The surface this binder covers lies on the β-strands near the C-terminus of dihydrofolate reductase and on the loops beside them. The binder is a 64-residue minibinder.

Target sequence: MKLALIAAIGDGGAIGYKGQMPWKCSNDLKHFKQVTSADDAALVMGRRTWDSLPEPKLPGRVCVVLTSQPITGRCLSASNFDDAIKMIEGLGLKKTFIIGGSLLFNEYYEKCDELYLTYIEAPIENADTFFNPIIKPQVWRAIESTIHTDCQITRWVKR

Starting binder sequence: MKTITVTVKLDTNEARIEEKDRWLPLAQDGENQKFKQDGKTYRLKPEPESKDGNIAVFTAVEIN

Backbone model:
């Protein structure tokens, strides 16, 4: 199983406020769609992240939501991350993208094979959810770095 | 050929490109350091224009 993480990170590590991202960046949205639309991939996320997604939620993608409560919609559910991975493997899928929220990002980013990090250039007025990964250059090598007016899109692999 | 001034923190390999007020990673392709901006790819010249401890200033050249 190849494990990847994809996150958009604002100033100070901000990733959310009251369950929503406090900015819009079309280049990041295009990049997210392109990266996560791989045929052999599933997306894993927490319940709060799933609830925050605009309708229709991630069309064409296999989604596994980590929750112990009933959930409606076009998704699968698992009570923990390890069970989600077993489910994805049982579907014959080879890749997993962690797409949020902060608990999953902070717990798993060092265990990933790849990191897709977009740095949003927006001021922090309000944020309640953060992700500040420590990207050690002796562990991680950047293989993509694309600069847009309002963000920087990066991709990292383990050395 | 267009060139861009790039300031690099050597210990983290993070770069400040032109007037950007943010440190960001450079992509590594062997010994080459690269980034994309406005649909164009830039490569840092291997020798810095100046170096002062952990900070080095490079010229990046467009390669496509």
């Amino acid at each position: 199983m190849k494990l990847a993480l994809i996150a958009a990170i604002g100033d100070g590590g901000a990733i959310g406020y009251k369950g929503q991202m406090p900015w819009k960046c079309s280049n990041d949205l295009k990049h997210f769609k392109q990266v996560t639309s791989a045929d052999d991939a599933a997306l894993v996320m927490g319940r709060r992240t799933w609830d925050s997604l605009p309708e229709p939620k991630l069309p064409g993608r296999v989604c596994v939501v980590l929750t112990s409560q009933p959930i409606t919609g076009r998704c699968l559910s698992a009570s923990n991350f390890d069970d989600a991975i077993k489910m994805i493997e049982g579907l014959g899928l080879k890749k997993t993208f962690i797409i949020g929220g902060s608990l999953l990002f902070n717990e798993y980013y060092e265990k990933c094979d790849e990191l897709y990090l977009t740095y949003i250039e927006a001021p922090i007025e309000n944020a309640d959810t953060f992700f500040n990964p420590i990207i050690k250059p002796q562990v991680w090598r950047a293989i993509e770095s694309t600069i847009h007016t309002d963000c920087q899109i990066t991709r990292w692999v383990k050395r | 050929m267009k060139t861009i001034t790039v300031t690099v923190k050597l210990d983290t390999n993070e770069a400040r490109i032109e007037e950007k007020d943010r440190w960001l990673p450079l992509a590594q392709d062997g010994e080459n350091q690269k980034f994309k901006q406005d649909g164009k790819t830039y490569r840092l010249k291997p020798e810095p224009e100046s170096k002062d401890g952990n900070i080095a200033v490079f010229t990046a050249v467009e390669i496509n």

Every structure and every effect on binding described here is predicted by computation, not measured.

At the start, the binder's third strand meets the target through A27 and Q28. On its fourth strand, K36 forms backbone hydrogen bonds with target S145 and I147. Binder I17, L24, F35 and Q37 gather around target I147, while P25 rests on target W156. Each mutant is made from the best design so far, the baseline, and compared with it. All swaps are in the binder.

## Mutant 1: Q28E

Q: What does Q28E do on the binder's third strand?

A: Predicted binding is improved. Q28 hydrogen-bonds to target R159. Glutamate has nearly the same shape but carries a negative charge, and it turns that contact into a salt bridge. The contacts with target R141 and the backbone pairing with target A142 remain, so the charge is the likely source of the gain. This mutant becomes the baseline.

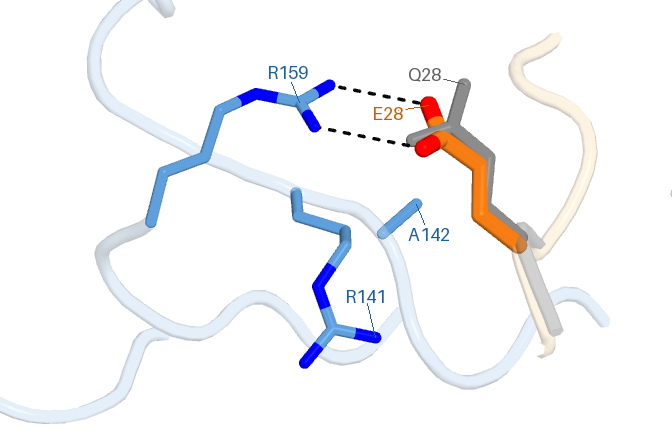
Q28E beside target R141, A142 and R159, with the old side chain gray, the new one orange and target residues blue. These views use one predicted model apiece and draw its polar contacts as dashes; a bond that most other predictions lack is treated as absent in the text.

## Mutant 2: E28A

Q: How does E28A fare, with only a methyl group at this position?

A: It ranks worse, and the binder has no reliable placement on the target. Alanine could in principle still pair its backbone with target A142, but it cannot reach target R159 and offers little to pack against R141. The side chain appears to matter, so E28 stays.

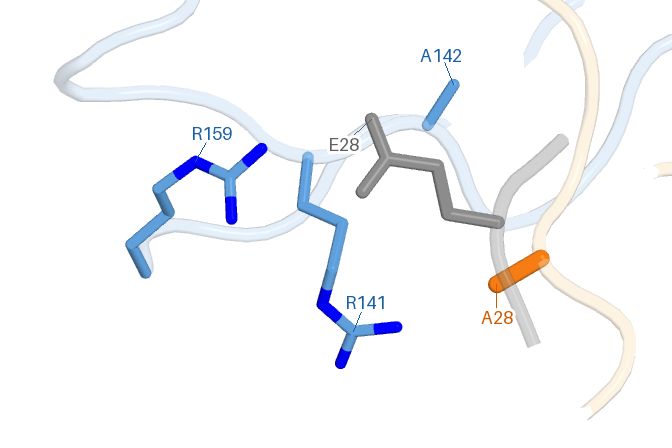
E28A with target R141, A142 and R159.

## Mutant 3: E28M+F35W

Q: What about E28M+F35W, on the third and fourth strands?

A: The pair comes out behind in the prediction, with an uncertain binding mode. Methionine has length but no charge to offer target R159. Tryptophan puts a larger ring where F35 lies against target I147. Either could be responsible, and neither is kept.

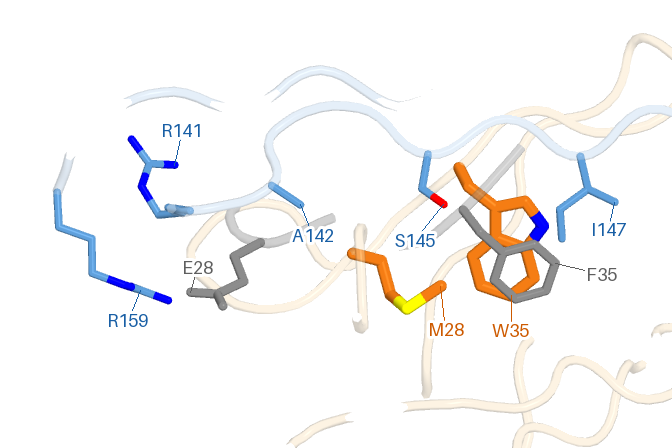
E28M+F35W laid onto the baseline's pose, with target R141, A142, S145, I147 and R159.

## Mutant 4: N13Q+E31D

Q: What follows from N13Q+E31D, which lengthens a side chain on the second strand and shortens one in a loop?

A: The combination is computed to be favorable. Neither position touches the target consistently, before or after, yet contacts shift elsewhere. Binder K20 gains a salt bridge with target E121, R22 hydrogen-bonds to the backbone of target I120, and L24 settles against target Y119. Binder P25 leaves target T154, and E28 loses its backbone hydrogen bond to target R141.

A small adjustment in how the binder sits may explain this, though the credit cannot be divided between the swaps. Both enter the baseline.

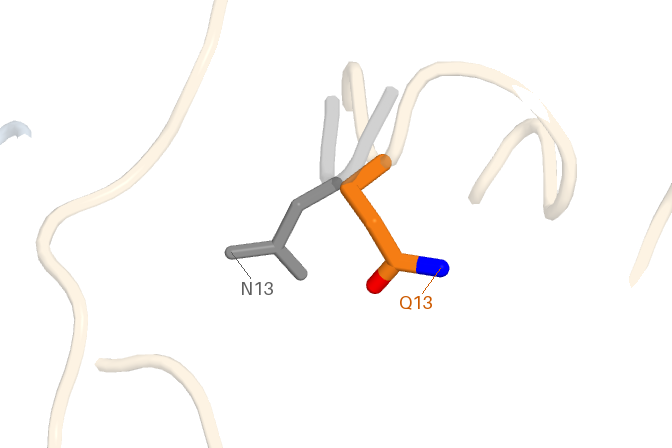
N13Q, with no target residue near enough to draw.

## Mutant 5: A27I

Q: How does A27I, a larger hydrophobic residue on the third strand, compare?

A: Predicted binding is greatly reduced. Isoleucine lies against target I143 and E144, just as alanine does. Binder R22 gains a salt bridge with target D11, and P25 picks up target A142 and T154. However, K20 loses its hydrogen bond to the backbone of target H148, and F35 comes away from target S145.

The branched side chain may nudge the binder out of position, but these contacts do not clearly explain so large a drop. A27 is retained.

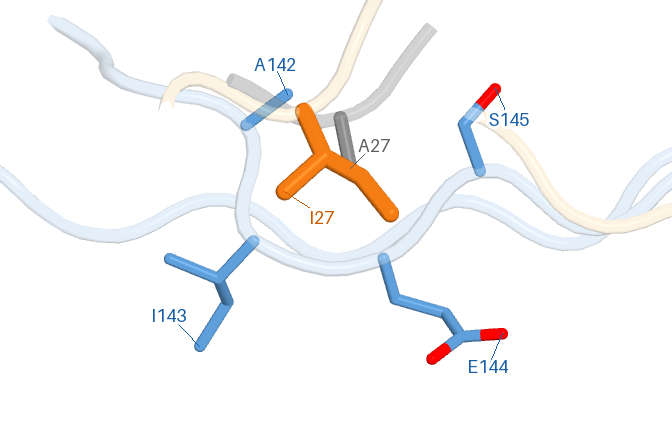
A27I with target A142, I143, E144 and S145.

## Mutant 6: E28V+Q37I

Q: What happens with E28V+Q37I, which puts β-branched residues on the third and fourth strands?

A: It ranks far worse, and no dependable pose emerges. Such residues generally suit strands, and isoleucine looks compatible with target I147, which Q37 touches. Valine, however, cannot form the salt bridge with target R159. That loss may be enough, although Q37I is not tested alone. Both swaps are dropped.

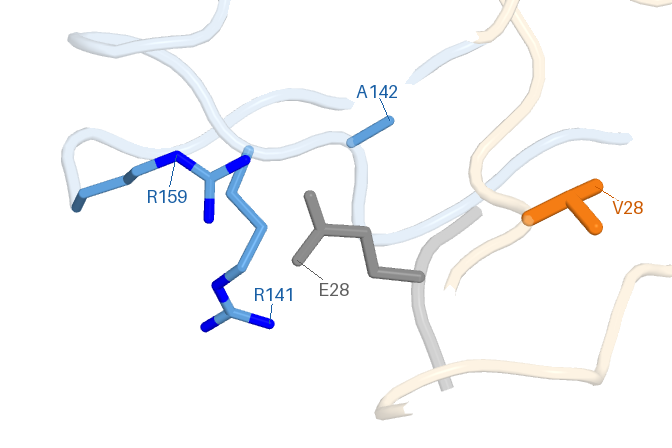
E28V laid onto the baseline's pose, with target R141, A142 and R159.

## Mutant 7: P25A+E28I

Q: Where does P25A+E28I land, changing a loop and the strand after it?

A: It is far inferior by the score, with no trustworthy arrangement of the complex. In the baseline, P25 packs on target W156 and makes a backbone hydrogen bond to target Q152. Alanine removes its ring, while isoleucine removes the charge facing target R159. This mutant cannot separate those effects, and the baseline stands.

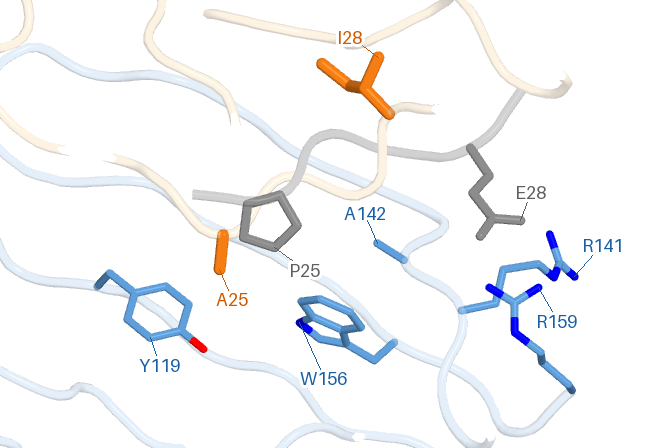
P25A+E28I laid onto the baseline's pose, with target Y119, R141, A142, W156 and R159.

## Mutant 8: E28Y+K34T

Q: What does E28Y+K34T do to the third and fourth strands' fit?

A: The pair falls far behind in the prediction, and the binder's position becomes uncertain. Tyrosine can hydrogen-bond, but it is bulky and neutral, an unlikely substitute for glutamate beside target R141 and R159. Binder K34 only grazes target S145, which makes E28Y the likelier cause without proving it. Neither swap is adopted.

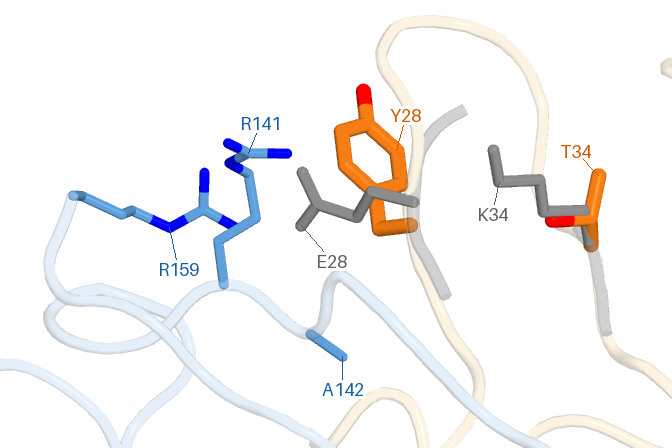
E28Y+K34T with target R141, A142 and R159.

## Mutant 9: E28R

Q: What is the effect of reversing the charge with E28R?

A: It is computed to be strongly unfavorable and yields no convincing pose. The swap removes the salt bridge and would bring a positive charge next to target R141 and R159. Repulsion plausibly adds to the loss, and glutamate stays.

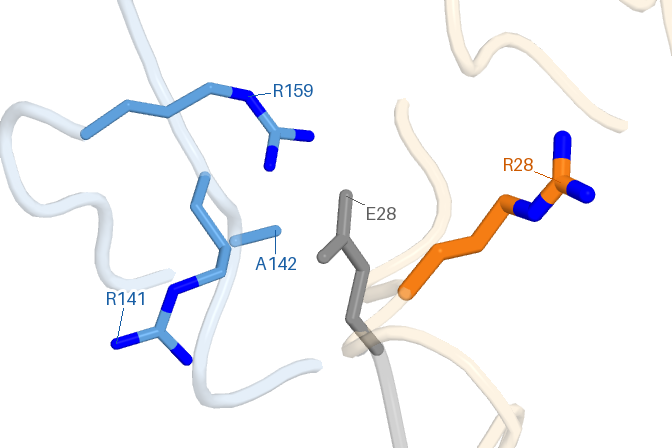
E28R with target R141, A142 and R159.

## Mutant 10: L24A+A27K

Q: How does L24A+A27K rank, with a smaller loop residue and a longer strand residue?

A: It ranks far worse, without a well-defined binding mode. Alanine gives up most of the hydrophobic surface that L24 lays on target Y119 and Q152. Lysine might be expected to pair with target E144, but it also adds bulk where A27I fares badly. Either swap could account for the result, and both are discarded.

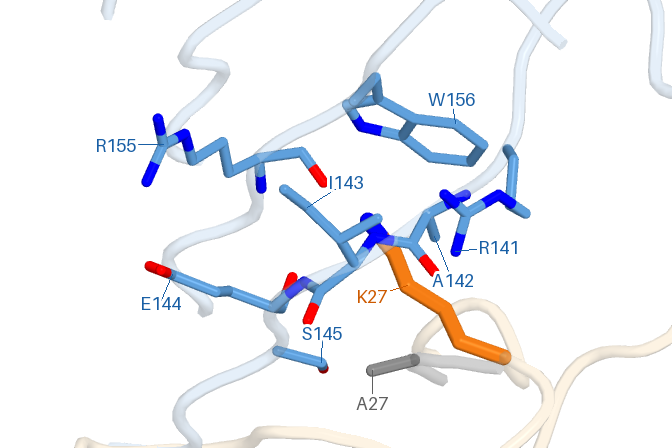
A27K laid onto the baseline's pose, with target R141, A142, I143, E144, S145, R155 and W156.

## Mutant 11: L24R

Q: What does L24R do in the loop before the third strand?

A: Predicted binding is sharply reduced, and the complex is no longer modelled with confidence. Leucine fits against target Y119 and Q152 with a compact, nonpolar side chain. Arginine is longer and charged, and costly to shield from water. The site appears to prefer hydrophobic packing, so L24 remains.

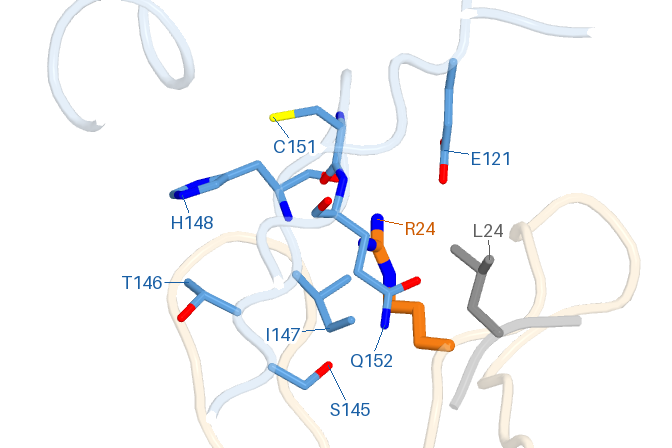
L24R laid onto the baseline's pose, with target E121, S145, T146, I147, H148, C151 and Q152.

## Mutant 12: P25A

Q: How does P25A behave on its own?

A: It comes out far behind in the prediction, with no reliable pose. This swap alone therefore suffices for a drop like that of mutant 7. Proline both restrains the loop and presents a ring to target W156, and alanine probably gives up some of each benefit. P25 is kept.

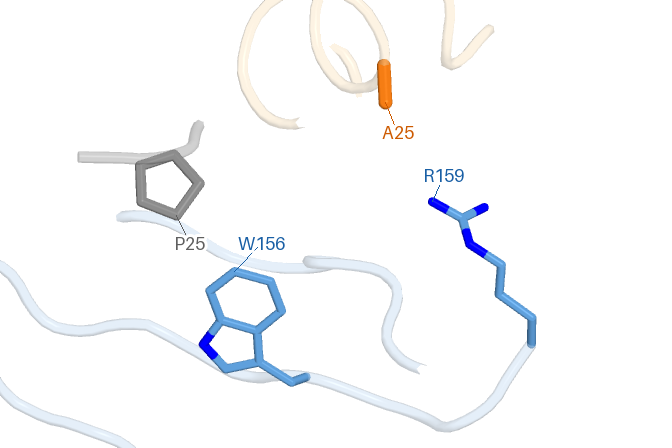
P25A laid onto the baseline's pose, with target W156 and R159.

## Mutant 13: L26R

Q: And L26R, the next position along the loop?

A: This mutant is far inferior by the score, and its placement is uncertain. L26 only brushes target A142, S145 and Q152, so its contacts say little about why. Leucine may help shape the loop, or arginine may be hard to accommodate so near the target. The baseline is unchanged.

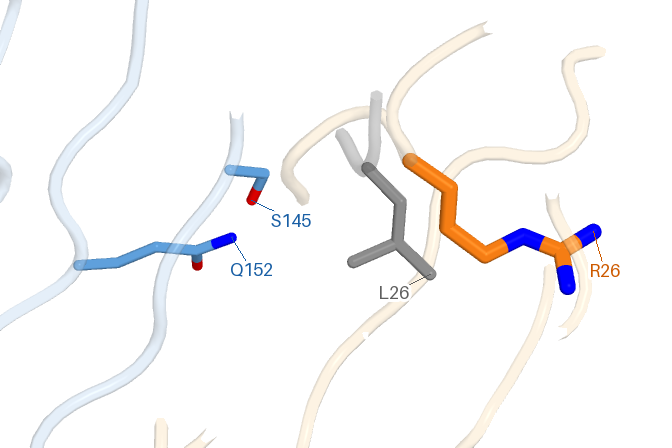
L26R with target S145 and Q152.

## Mutant 14: P25R

Q: What comes of P25R, a long, charged side chain in the same loop?

A: It is computed to be highly unfavorable, again without a dependable pose. Arginine can stack on tryptophan, but there is no sign that it replaces proline's contact with target W156. With small and large replacements both faring poorly, proline's rigid ring seems to be what counts. P25 stays.

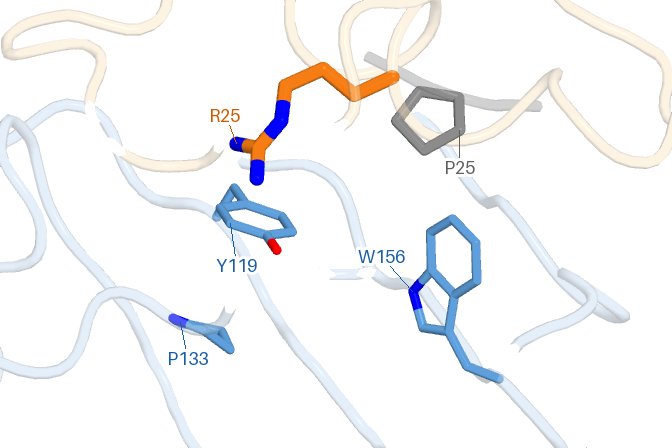
P25R with target Y119, P133 and W156.

## Mutant 15: E28F

Q: How does an aromatic ring do on the third strand, as E28F?

A: Predicted binding is greatly reduced. The backbone still pairs with target A142, but the salt bridge with target R159 and the packing on R141 disappear. Farther away, binder K20 loses its hydrogen bonds to the backbone of target H148 and T149. Strand pairing alone seems unable to make up for glutamate's side chain, and the swap is rejected.

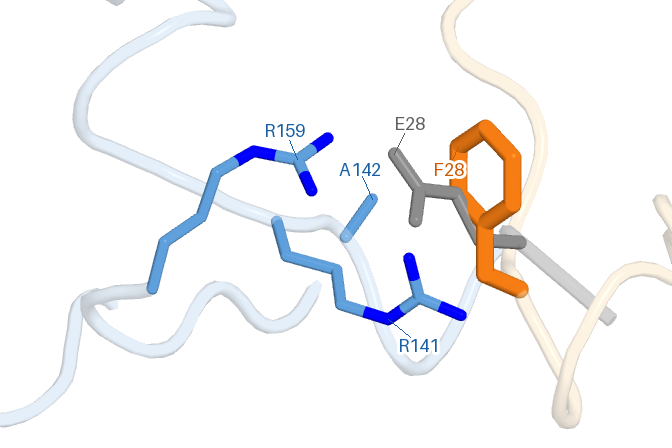
E28F with target R141, A142 and R159.

## Mutant 16: E19G

Q: What does E19G do in the loop after the second strand?

A: It ranks better. Neither glutamate nor glycine makes a lasting target contact here, and neighboring binder K20 stops packing on target I147, so the contacts do not explain the gain. Glycine may let the loop turn more comfortably. The swap is carried forward.

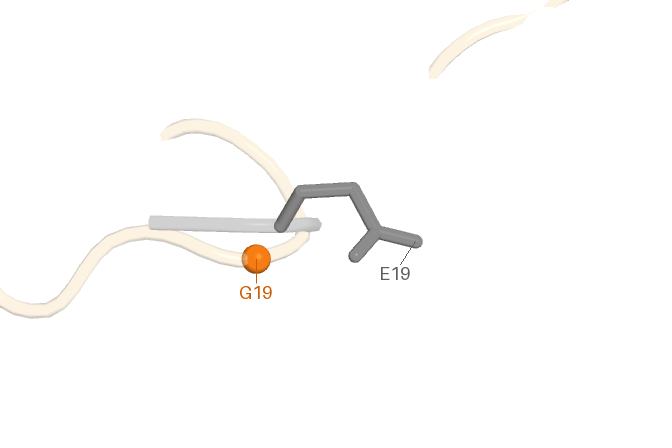
E19G, with no target residue near enough to draw.

## The best design and what the target favors

The best design carries N13Q+E19G+Q28E+E31D. It ranks far better than the start, and its interface is predicted with confidence.

Final binder sequence: MKTITVTVKLDTQEARIEGKDRWLPLAEDGDNQKFKQDGKTYRLKPEPESKDGNIAVFTAVEIN

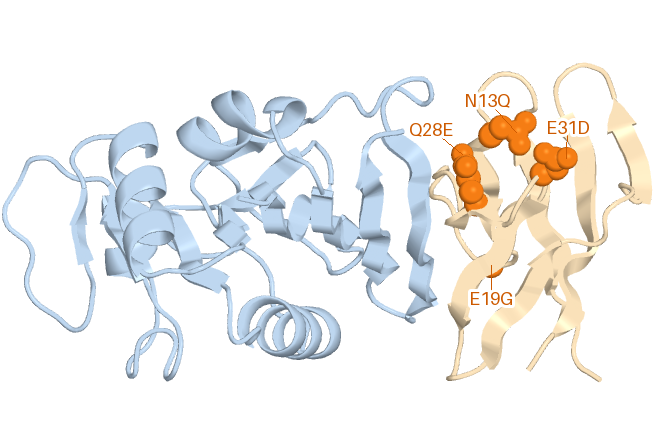
The final complex, with the target pale blue, the binder pale orange and the side chains that differ from the start as orange spheres.

The predictions favor a binder that pairs its backbone with the target's strand, through E28 at target A142 and K36 at target S145 and I147. Binder I17, F35 and Q37 pack around target I147. K20 forms a salt bridge with target E121 and hydrogen-bonds to the backbone of H148 and T149, while R22 contacts target Y119 and I120. These roles rest on modelled contacts, since none of I17, K20, R22, F35, K36 or Q37 is swapped alone. Positions with no steady target contact also deserve attention, as E19G and N13Q+E31D show.

The clearest preferences lie in binder positions 24 to 28. The predictions favor leucine at 24 against target Y119 and Q152, proline at 25 against target W156, leucine at 26 beside target S145, and a small alanine at 27 against target I143 and E144. At 28 they favor glutamate facing target R159, ahead of glutamine. They argue against replacing the proline, adding bulk at 27, putting arginine at 24, 25, 26 or 28, and trading the glutamate for a nonpolar side chain.